# Substitutions in a nanobody directed at a Microbacterium AbiEi family antitoxin

An arginine on an otherwise largely acidic helical face is the most distinctive residue of the site examined here. The site also includes strands and loops, and belongs to a type IV toxin-antitoxin system AbiEi family antitoxin from Microbacterium. The binder is a 124-residue nanobody (VHH).

Target sequence: MADIELMRFIERAPLRTVRWEDVAAHVPNAARTLARLADMGALTRIARGVYIAPPEGADGRTWKPPLEAAALALGTARYGQRRVVLAGIGAARHWGAIPRALANTTLAVAVRGRQPVTLETGGTVTFVHRNLEQLDATLEPTVLGEALVATPAQTIFDLTRRHNGVIPERDTDEAVRNLMSRITKEELADIALRAQRVPAAVTRILNQRALDG

Starting binder: EVQLVESGGGLVQPGGSLTLSCAASGFTLSTLVVAWYRQAPGKKRELVAGIFDDGSTTYMDSVKGRFTISRDNAKNSVYLQMNSLRAEDTAVYYCATTLNPRRVSLRLSARDLWGQGTLVTVSS

Predicted complex (target, then binder):
């Protein structure tokens, strides 16, 4: 397979992302070939053996994906399409609830015990185990393609239930406030109704919205 | 205009089998997540089985190996094959979906689309 055909294969892969193992069936020295293409600026390496084809012909040596898109790309390459959901503070970023880049993001996965990954393009991806079929998520556009993101209501519920010690509480509070404009009280109540334990903050929000509404 | 219609419920003896059908009209099911729920008297409605847009399936623990969910896109329908039925399977069975092909979740609520339900009674 010539380099041009390989680049087309990568550009058509989920989130424009491949692991070297995905390429090994198409070229004899996949790991070396991908590393050479990255050195030439045709690809961006985000982790060992994981490469993104930059959008719109950007130089892969200088272009960096947004952390949330890179996390989804890594997770999708590792676990498959529909097997990862951008969640927590990462979902809040996607929905515009935090208007600045963060050093950490969260990816919900169906497997347990996955260690955080510090990406070569910067930032850290934290994996949390979730029952993905019960998580309220929607397909959302990213710079790399479509991926699953927790809905605004699911994100509010998740952020109020638990705090990531790496993310300042002020950022979590800001995210929750900004997400409130994207939801109905019925959406939040639906998620709370199915939860075994409802955070006190969610209960207060639902009571306050009933009085306001 | 848009609706889901369940059929195939009835009275069956323990150990028996039934096939439930869920037919969609006014919209296409093939790109949507579809779930079967059931509700026994005095109990909360619970997820029984689901099928995703990519054909993958999931089941509650108590029905694994006995129930099979499947999709027939040509008939715009989803089926629940129920084998080895037990008294505790007695319930009204509902199929449900969101009309939003971007939602990939079996977590459905009153604001999603539900059928009218079909009664399954397992009794000797």
């Amino acid at each position: 397979m010539a380099d041009i055909e390989l680049m087309r294969f990568i550009e058509r892969a989920p989130l424009r992302t491949v692991r070297w193992e995905d390429v090994a069936a198409h070229v004899p020295n996949a790991a070396r070939t991908l590393a050479r293409l990255a050195d030439m600026g045709a690809l961006t390496r985000i982790a060992r053996g994981v490469y993104i084809a930059p959008p719109e012909g950007a130089d892969g040596r200088t272009w960096k994906p947004p952390l949330e898109a890179a996390a989804l790309a890594l997770g999708t390459a590792r676990y498959g399409q529909r097997r990862v959901v951008l969640a927590g503070i990462g979902a809040a970023r996607h929905w515009g609830a935090i208007p600045r880049a963060l050093a950490n993001t969260t990816l919900a996965v169906a497997v347990r015990g996955r260690q955080p990954v510090t990406l070569e393009t910067g930032g850290t991806v934290t994996f949390v185990h979730r029952n993905l079929e019960q998580l309220d998520a929607t397909l959302e556009p990213t710079v790399l393609g479509e991926a699953l993101v927790a809905t605004p209501a699911q994100t509010i519920f998740d952020l109020t239930r638990r705090h990531n010690g790496v993310i300042p509480e002020r950022d979590t509070d800001e995210a929750v406030r900004n997400l409130m404009s994207r939801i109905t009280k019925e959406e939040l109540a639906d998620i709370a109704l199915r939860a075994q334990r409802v955070p006190a903050a969610v209960t207060r929000i639902l009571n306050q919205r009933a009085l306001d509404g | 205009e848009v609706q889901l219609v369940e059929s195939g419920g009835g009275l069956v003896q323990p150990g028996g089998s039934l096939t439930l059908s869920c037919a969609a009209s006014g919209f296409t099911l093939s790109t949507l997540v579809v779930a079967w729920y059931r509700q026994a008297p005095g109990k909360k409605r619970e997820l029984v089985a689901g099928i995703f847009d990519d054909g993958s399936t999931t089941y509650m623990d108590s029905v694994k190996g006995r129930f099979t969910i499947s999709r027939d896109n040509a008939k715009n329908s989803v089926y629940l094959q129920m084998n080895s039925l037990r008294a505790e399977d007695t319930a009204v069975y509902y199929c449900a979906t969101t009309l939003n092909p971007r939602r990939v979740s079996l977590r459905l609520s009153a604001r999603d689309l539900w059928g009218q339900g079909t009664l399954v009674t397992v009794s000797s």

All structures and effects on binding are computed by a predictive model, and none is measured. Numbering runs sequentially along each chain and follows no antibody scheme.

The binder's CDR3 loop initially pairs with the target strand at Ala137 to Leu139 and continues toward that helical arginine, Arg194, while CDR2 meets target Arg82 and Glu133. Each design derives from the best binder so far, called the parent.

## 1. p.Arg107Tyr

Binder Arg107, in CDR3, hydrogen-bonds to the backbone of target Gln134 and Ile191 and lies against the like-charged Arg194. With this substitution in place, the parent is predicted to be outperformed, and Tyr107 is carried forward. Tyrosine keeps the Ile191 bond, adds a main-chain bond to target Glu133 and extends the packing to Leu135 and Asp136. Relief from charge repulsion and broader packing probably outweigh a lost salt bridge between binder Arg102 and target Glu140.

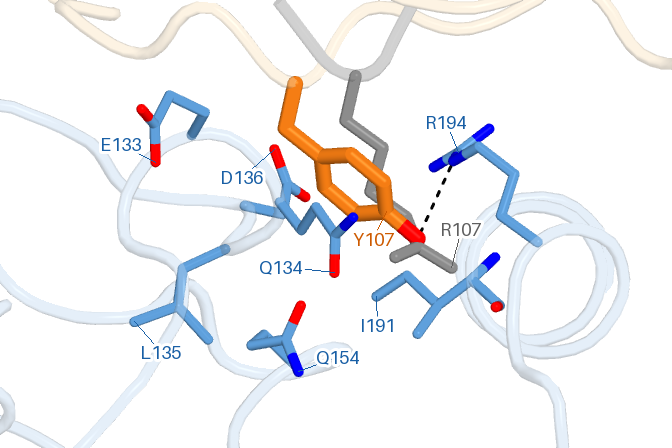
The p.Arg107Tyr site, with the old side chain gray, the new one orange and target residues, including Gln134, Ile191 and Arg194, blue. Throughout, dashed lines are the polar contacts of just the one model drawn; the text follows the consensus of the predictions, so the two can differ.

## 2. p.Leu106Gly + p.Ser109Arg

In CDR3, Leu106 rests against target Glu133, and Ser109 hydrogen-bonds to target Asp190. So edited, the binder is expected to bind less strongly, and the parent stays. No reliable complex emerges. Glycine may loosen the loop, or arginine may crowd a space that suits serine, but the effects cannot be separated.

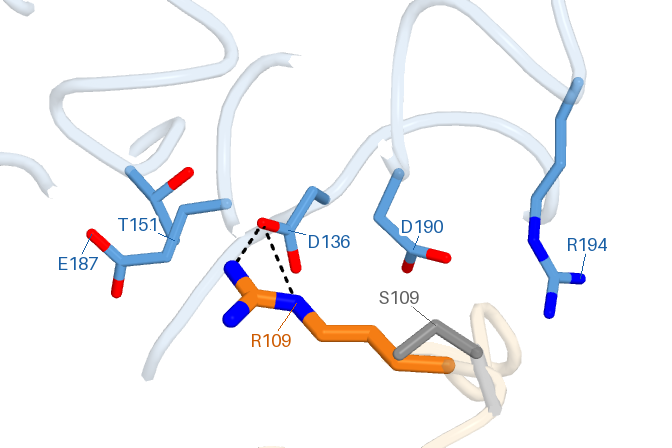
The p.Ser109Arg site near target Glu187, Asp190 and Arg194.

## 3. p.Thr58Asp + p.Val104Thr + p.Arg111His

Thr58 of CDR2 hydrogen-bonds to target Glu133. In CDR3, Val104 nestles against target Leu139 and Leu148, and Arg111 forms a salt bridge with target Asp190. The variant's predicted affinity falls far below the parent's, and it is discarded. Its placement is uncertain, and any substitution could contribute: aspartate faces another acid, threonine brings a hydroxyl to a hydrophobic patch, and histidine is mostly uncharged.

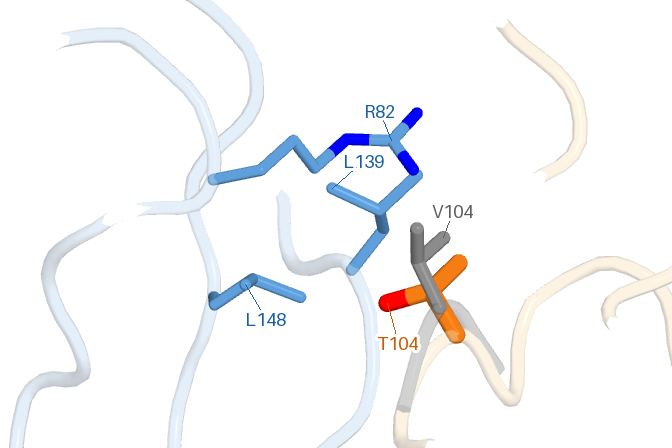
The p.Val104Thr site with target Arg82, Leu139 and Leu148.

## 4. p.Arg102Ser + p.Arg103Glu + p.Tyr107Glu

Arg102 of CDR3 hydrogen-bonds to target Thr138 and Leu139 and pairs with Glu146. Binder Arg103 pairs with target Asp136, which binder Tyr107 also contacts as it spans Gln134 and Arg194. The computed verdict is strongly destabilizing for binding, so the parent stands. The model finds no dependable arrangement. Removing two positive charges and adding two negative ones plausibly sets the loop against this acidic surface.

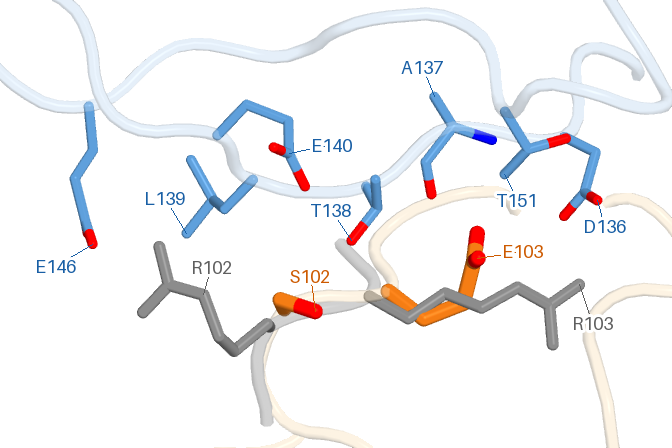
The p.Arg102Ser + p.Arg103Glu sites, overlaid on the parent's pose, with target Asp136, Leu139 and Glu146.

## 5. p.Leu106Arg

Binder Leu106, which leans on target Glu133, now changes alone. After the substitution, the binder shows a predicted loss in affinity, and leucine is retained. Although arginine could in principle pair with the glutamate, no trustworthy binding geometry results. This part of the loop may prefer a compact aliphatic side chain to a complementary charge.

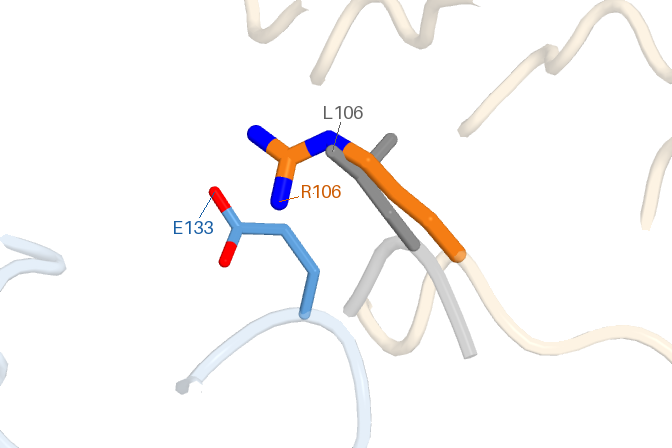
The p.Leu106Arg site beside target Glu133.

## 6. p.Asp54Thr + p.Thr58Ser

In CDR2, Asp54 grazes target Gln81 and Arg82, while Thr58 hydrogen-bonds to target Glu133. If both substitutions go ahead, the design is predicted to outperform the parent, which it replaces. Thr54 settles against Arg82, and Ser58 contacts Glu133 without the hydrogen bond. Binder Ser105 loses its bond to target Leu135, and binder Tyr107 lets go of target Ile191. Closer packing at Arg82 may compensate, though neither substitution can be credited alone.

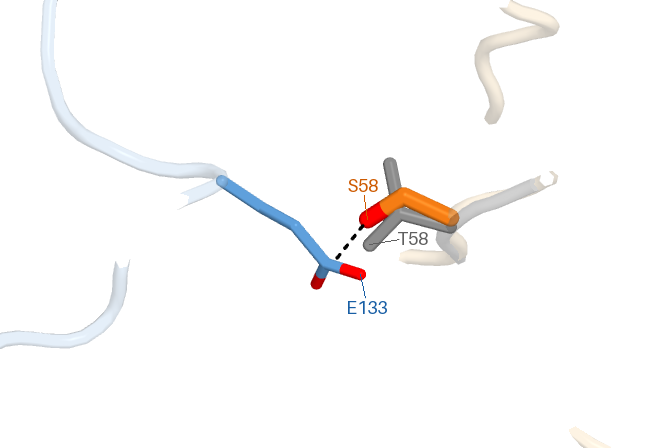
The p.Thr58Ser site and target Glu133, with the earlier binder overlaid on the new pose.

## 7. p.Arg102Tyr

Binder Arg102 holds the target strand at Thr138 and Leu139 and forms a salt bridge with Glu146. Edited here, the binder is expected to bind much less strongly, so arginine stays. The variant cannot be placed with confidence. Tyrosine offers the same main chain, which suggests that arginine's charge and side-chain hydrogen bonding are what matter.

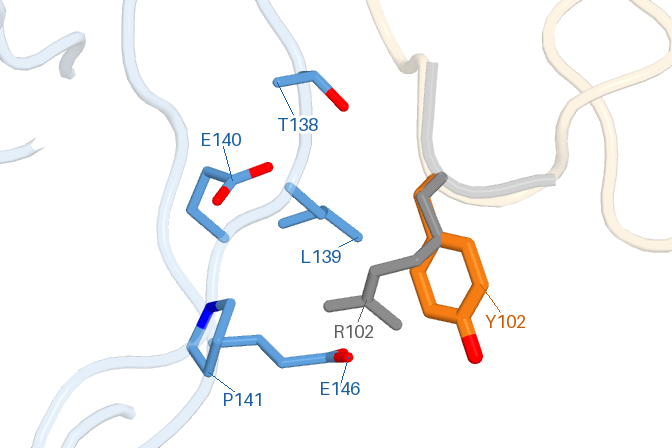
The p.Arg102Tyr site with target Thr138, Leu139, Glu140 and Glu146.

## 8. p.Thr31Ile

Thr31, in CDR1, makes no persistent contact with the target. The variant's modelled affinity roughly matches that of the parent, which is kept. Isoleucine likewise finds no lasting partner, so its added hydrophobic surface presumably goes unused.

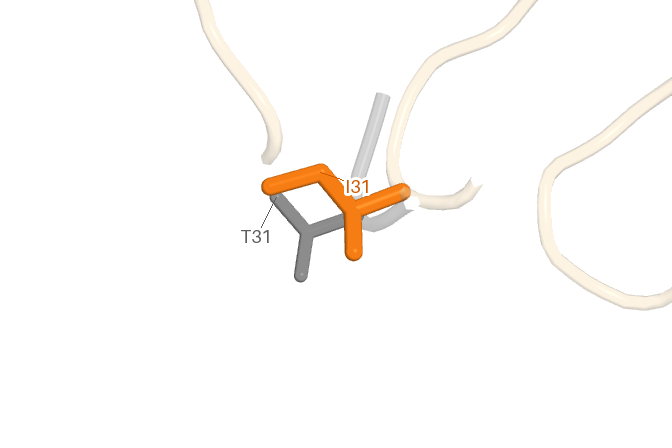
The p.Thr31Ile site, with no target residue near enough to be shown.

## 9. p.Arg111Pro

In this parent, Arg111 of CDR3 only brushes target Thr184 and Glu186. The change is computed to be strongly destabilizing for binding and is rejected. No well-defined complex remains, which such faint contacts do not explain. Proline may distort CDR3 by restricting its backbone, and losing a positive charge near the acidic helix may add to the cost.

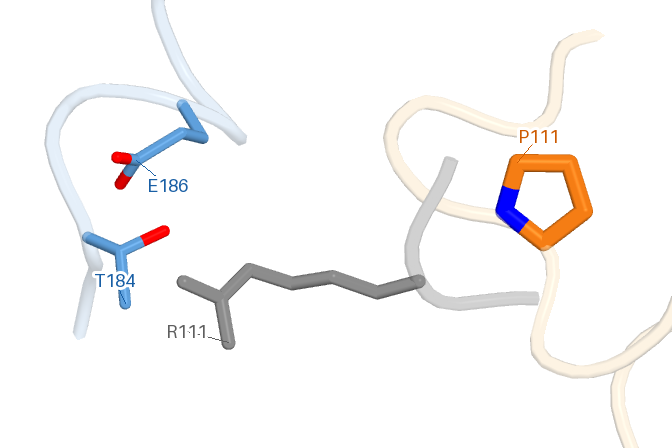
The p.Arg111Pro site, overlaid on the parent's pose, with target Thr184 and Glu186.

## 10. p.Asp53Trp + p.Thr57Tyr + p.Arg102Val

Asp53 of CDR2 forms a salt bridge with target Arg82, binder Thr57 has no stable target partner, and binder Arg102 engages target Thr138, Leu139 and Glu146. After these substitutions, the binder shows a large predicted loss in affinity, and none is kept. Its position on the target is unresolved. Removing charged partners from both loops is a likely cause, while the effect of Tyr57 is unknown.

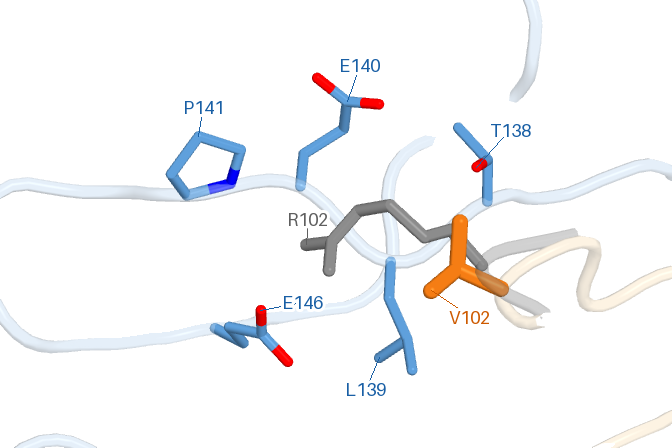
The p.Arg102Val site, overlaid on the parent's pose, with target Thr138, Leu139 and Glu146.

## 11. p.Tyr107Arg

Binder Tyr107, now lying against target Gln134 and Arg194, reverts to the starting residue. With this change made, the parent is predicted to be by far the better binder and is retained. The revertant has no convincing bound position. The direction agrees with design 1 and supports the inference that a neutral ring suits the neighborhood of Arg194 better than another positive charge.

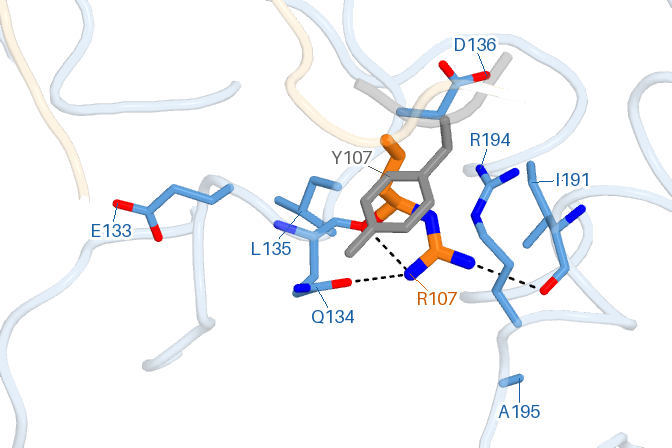
The p.Tyr107Arg site among target Gln134, Asp136, Ile191 and Arg194.

## 12. p.Asp53Thr + p.Arg102Asn + p.Leu108Glu

Binder Asp53 and Arg102 pair with target Arg82 and Glu146, respectively, and Leu108 of CDR3 skims target Arg194. Thus edited, the binder is expected to bind far less strongly, and the parent stands. New contacts cannot be assigned reliably. Threonine and asparagine are polar but cannot form salt bridges, and Glu108 may be repelled by acids on the target helix.

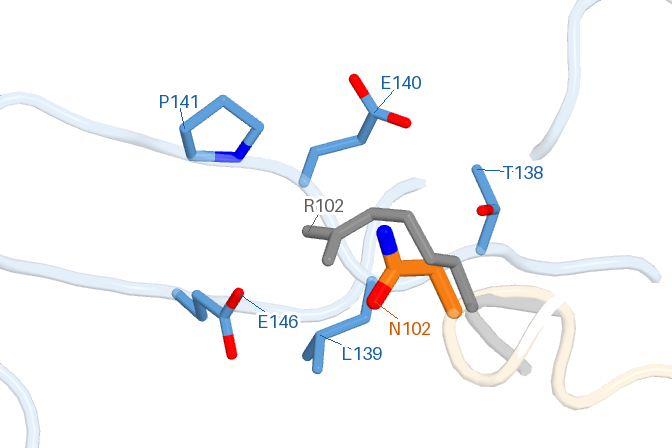
The p.Arg102Asn site with target Thr138, Leu139 and Glu146.

## 13. p.Asp53Glu

Binder Asp53, the partner of target Arg82, is lengthened by a methylene group. Predicted affinity decreases relative to the parent, so aspartate stays. Glu53 preserves the salt bridge, and binder Arg111 gains one with target Glu187, but binder Thr54 loses its packing against Arg82. The longer acid may keep the charge pair at the expense of CDR2's close fit.

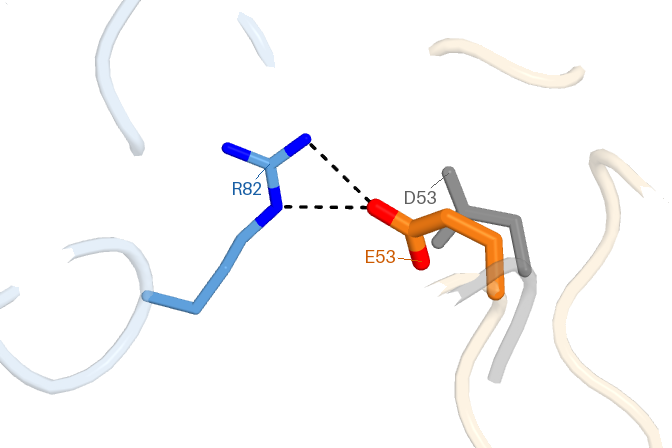
The p.Asp53Glu site beside target Arg82.

## 14. p.Ser58Trp

Ser58 of CDR2 sits against target Glu133. The computed verdict is about neutral for binding, and serine is kept. Trp58 both contacts and hydrogen-bonds to Glu133. Binder Lys44, Ser105 and Tyr107 gain bonds to the target backbone, while Ser105 loses its bond to target Asp136. The position apparently tolerates bulk, but the added contacts bring no evident advantage.

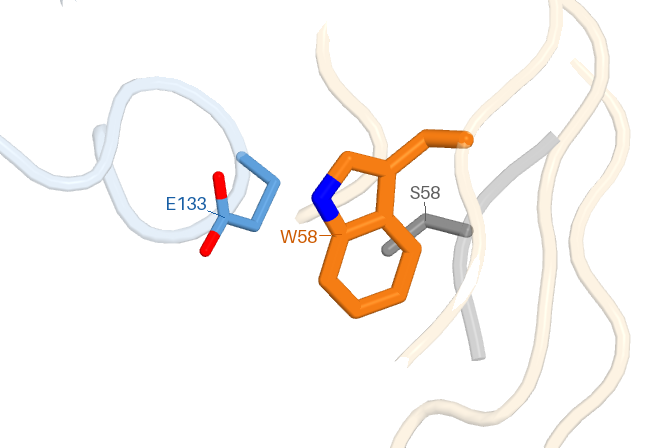
The p.Ser58Trp site beside target Glu133.

## 15. p.Leu29Ile + p.Leu106Val + p.Leu108Arg

Leu29 of CDR1 has no consistent target contact, while Leu106 and Leu108 of CDR3 lightly touch target Glu133 and Arg194, respectively. After these substitutions, the binder shows a large predicted gain in affinity, and all three are adopted.

Ile29 still lacks a partner, Val106 grazes target Glu133 and Arg194, and Arg108 just reaches target Glu186 and Asp190. Elsewhere, framework Leu47 now meets target Arg194, and binder Ser56 hydrogen-bonds to Glu133. Arginine may complement the acidic helix and valine may help seat the loop, but their slight contacts do not fully explain the gain, and no substitution is tested alone.

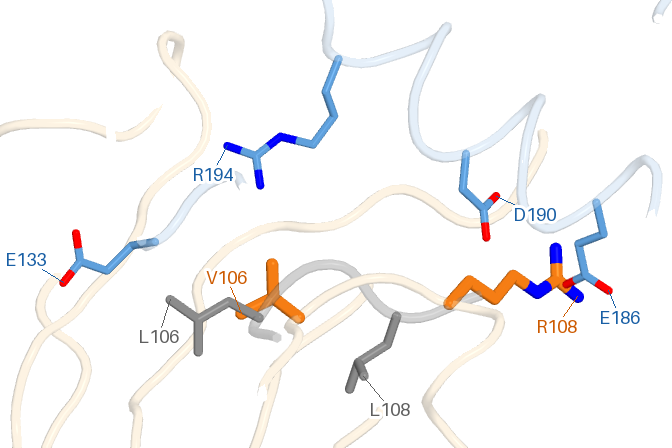
The p.Leu106Val + p.Leu108Arg sites with target Glu133, Glu186, Asp190 and Arg194.

## The resulting binder and the target's preferences

Design 15 is the best overall, with a confidently modelled interface and far better predicted binding than the start. It carries p.Leu29Ile + p.Asp54Thr + p.Thr58Ser + p.Leu106Val + p.Arg107Tyr + p.Leu108Arg.

Final binder: EVQLVESGGGLVQPGGSLTLSCAASGFTISTLVVAWYRQAPGKKRELVAGIFDTGSTSYMDSVKGRFTISRDNAKNSVYLQMNSLRAEDTAVYYCATTLNPRRVSVYRSARDLWGQGTLVTVSS

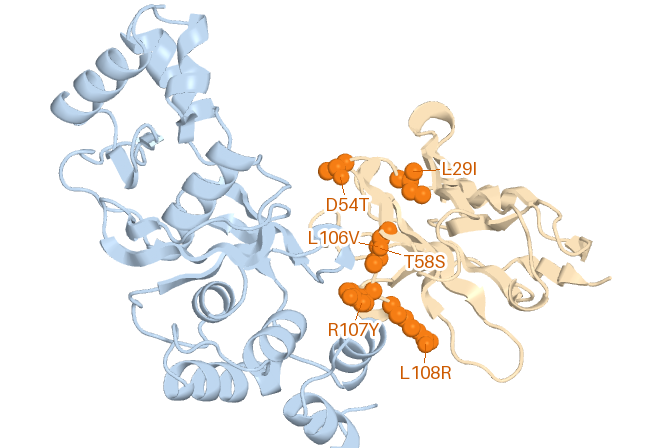
The whole final complex, with the target pale blue, the binder pale orange and side chains that differ from the start as orange spheres.

The predictions favor a CDR3 that pairs with the target strand and matches charge locally. The clearest preferences are for binder Arg102, beside target Leu139 and Glu146, and for the neutral aromatic Tyr107, against target Gln134, Ile191 and Arg194. In CDR2, the short acid Asp53 is favored opposite target Arg82.

Other preferences rest on combined substitutions and are less certain. These are hydrophobic Val104 against target Leu139 and Leu148, Arg103 opposite target Asp136, and the binder's Thr54, Val106, Arg108 and small Ser109. Binder positions 31 and 58 appear more permissive.

The predictions argue against arginine at binder positions 106 or 107, proline at 111, a longer acid at 53 and replacement of Arg102. More tentatively, they disfavor adding acidic side chains where the binder faces this largely acidic site.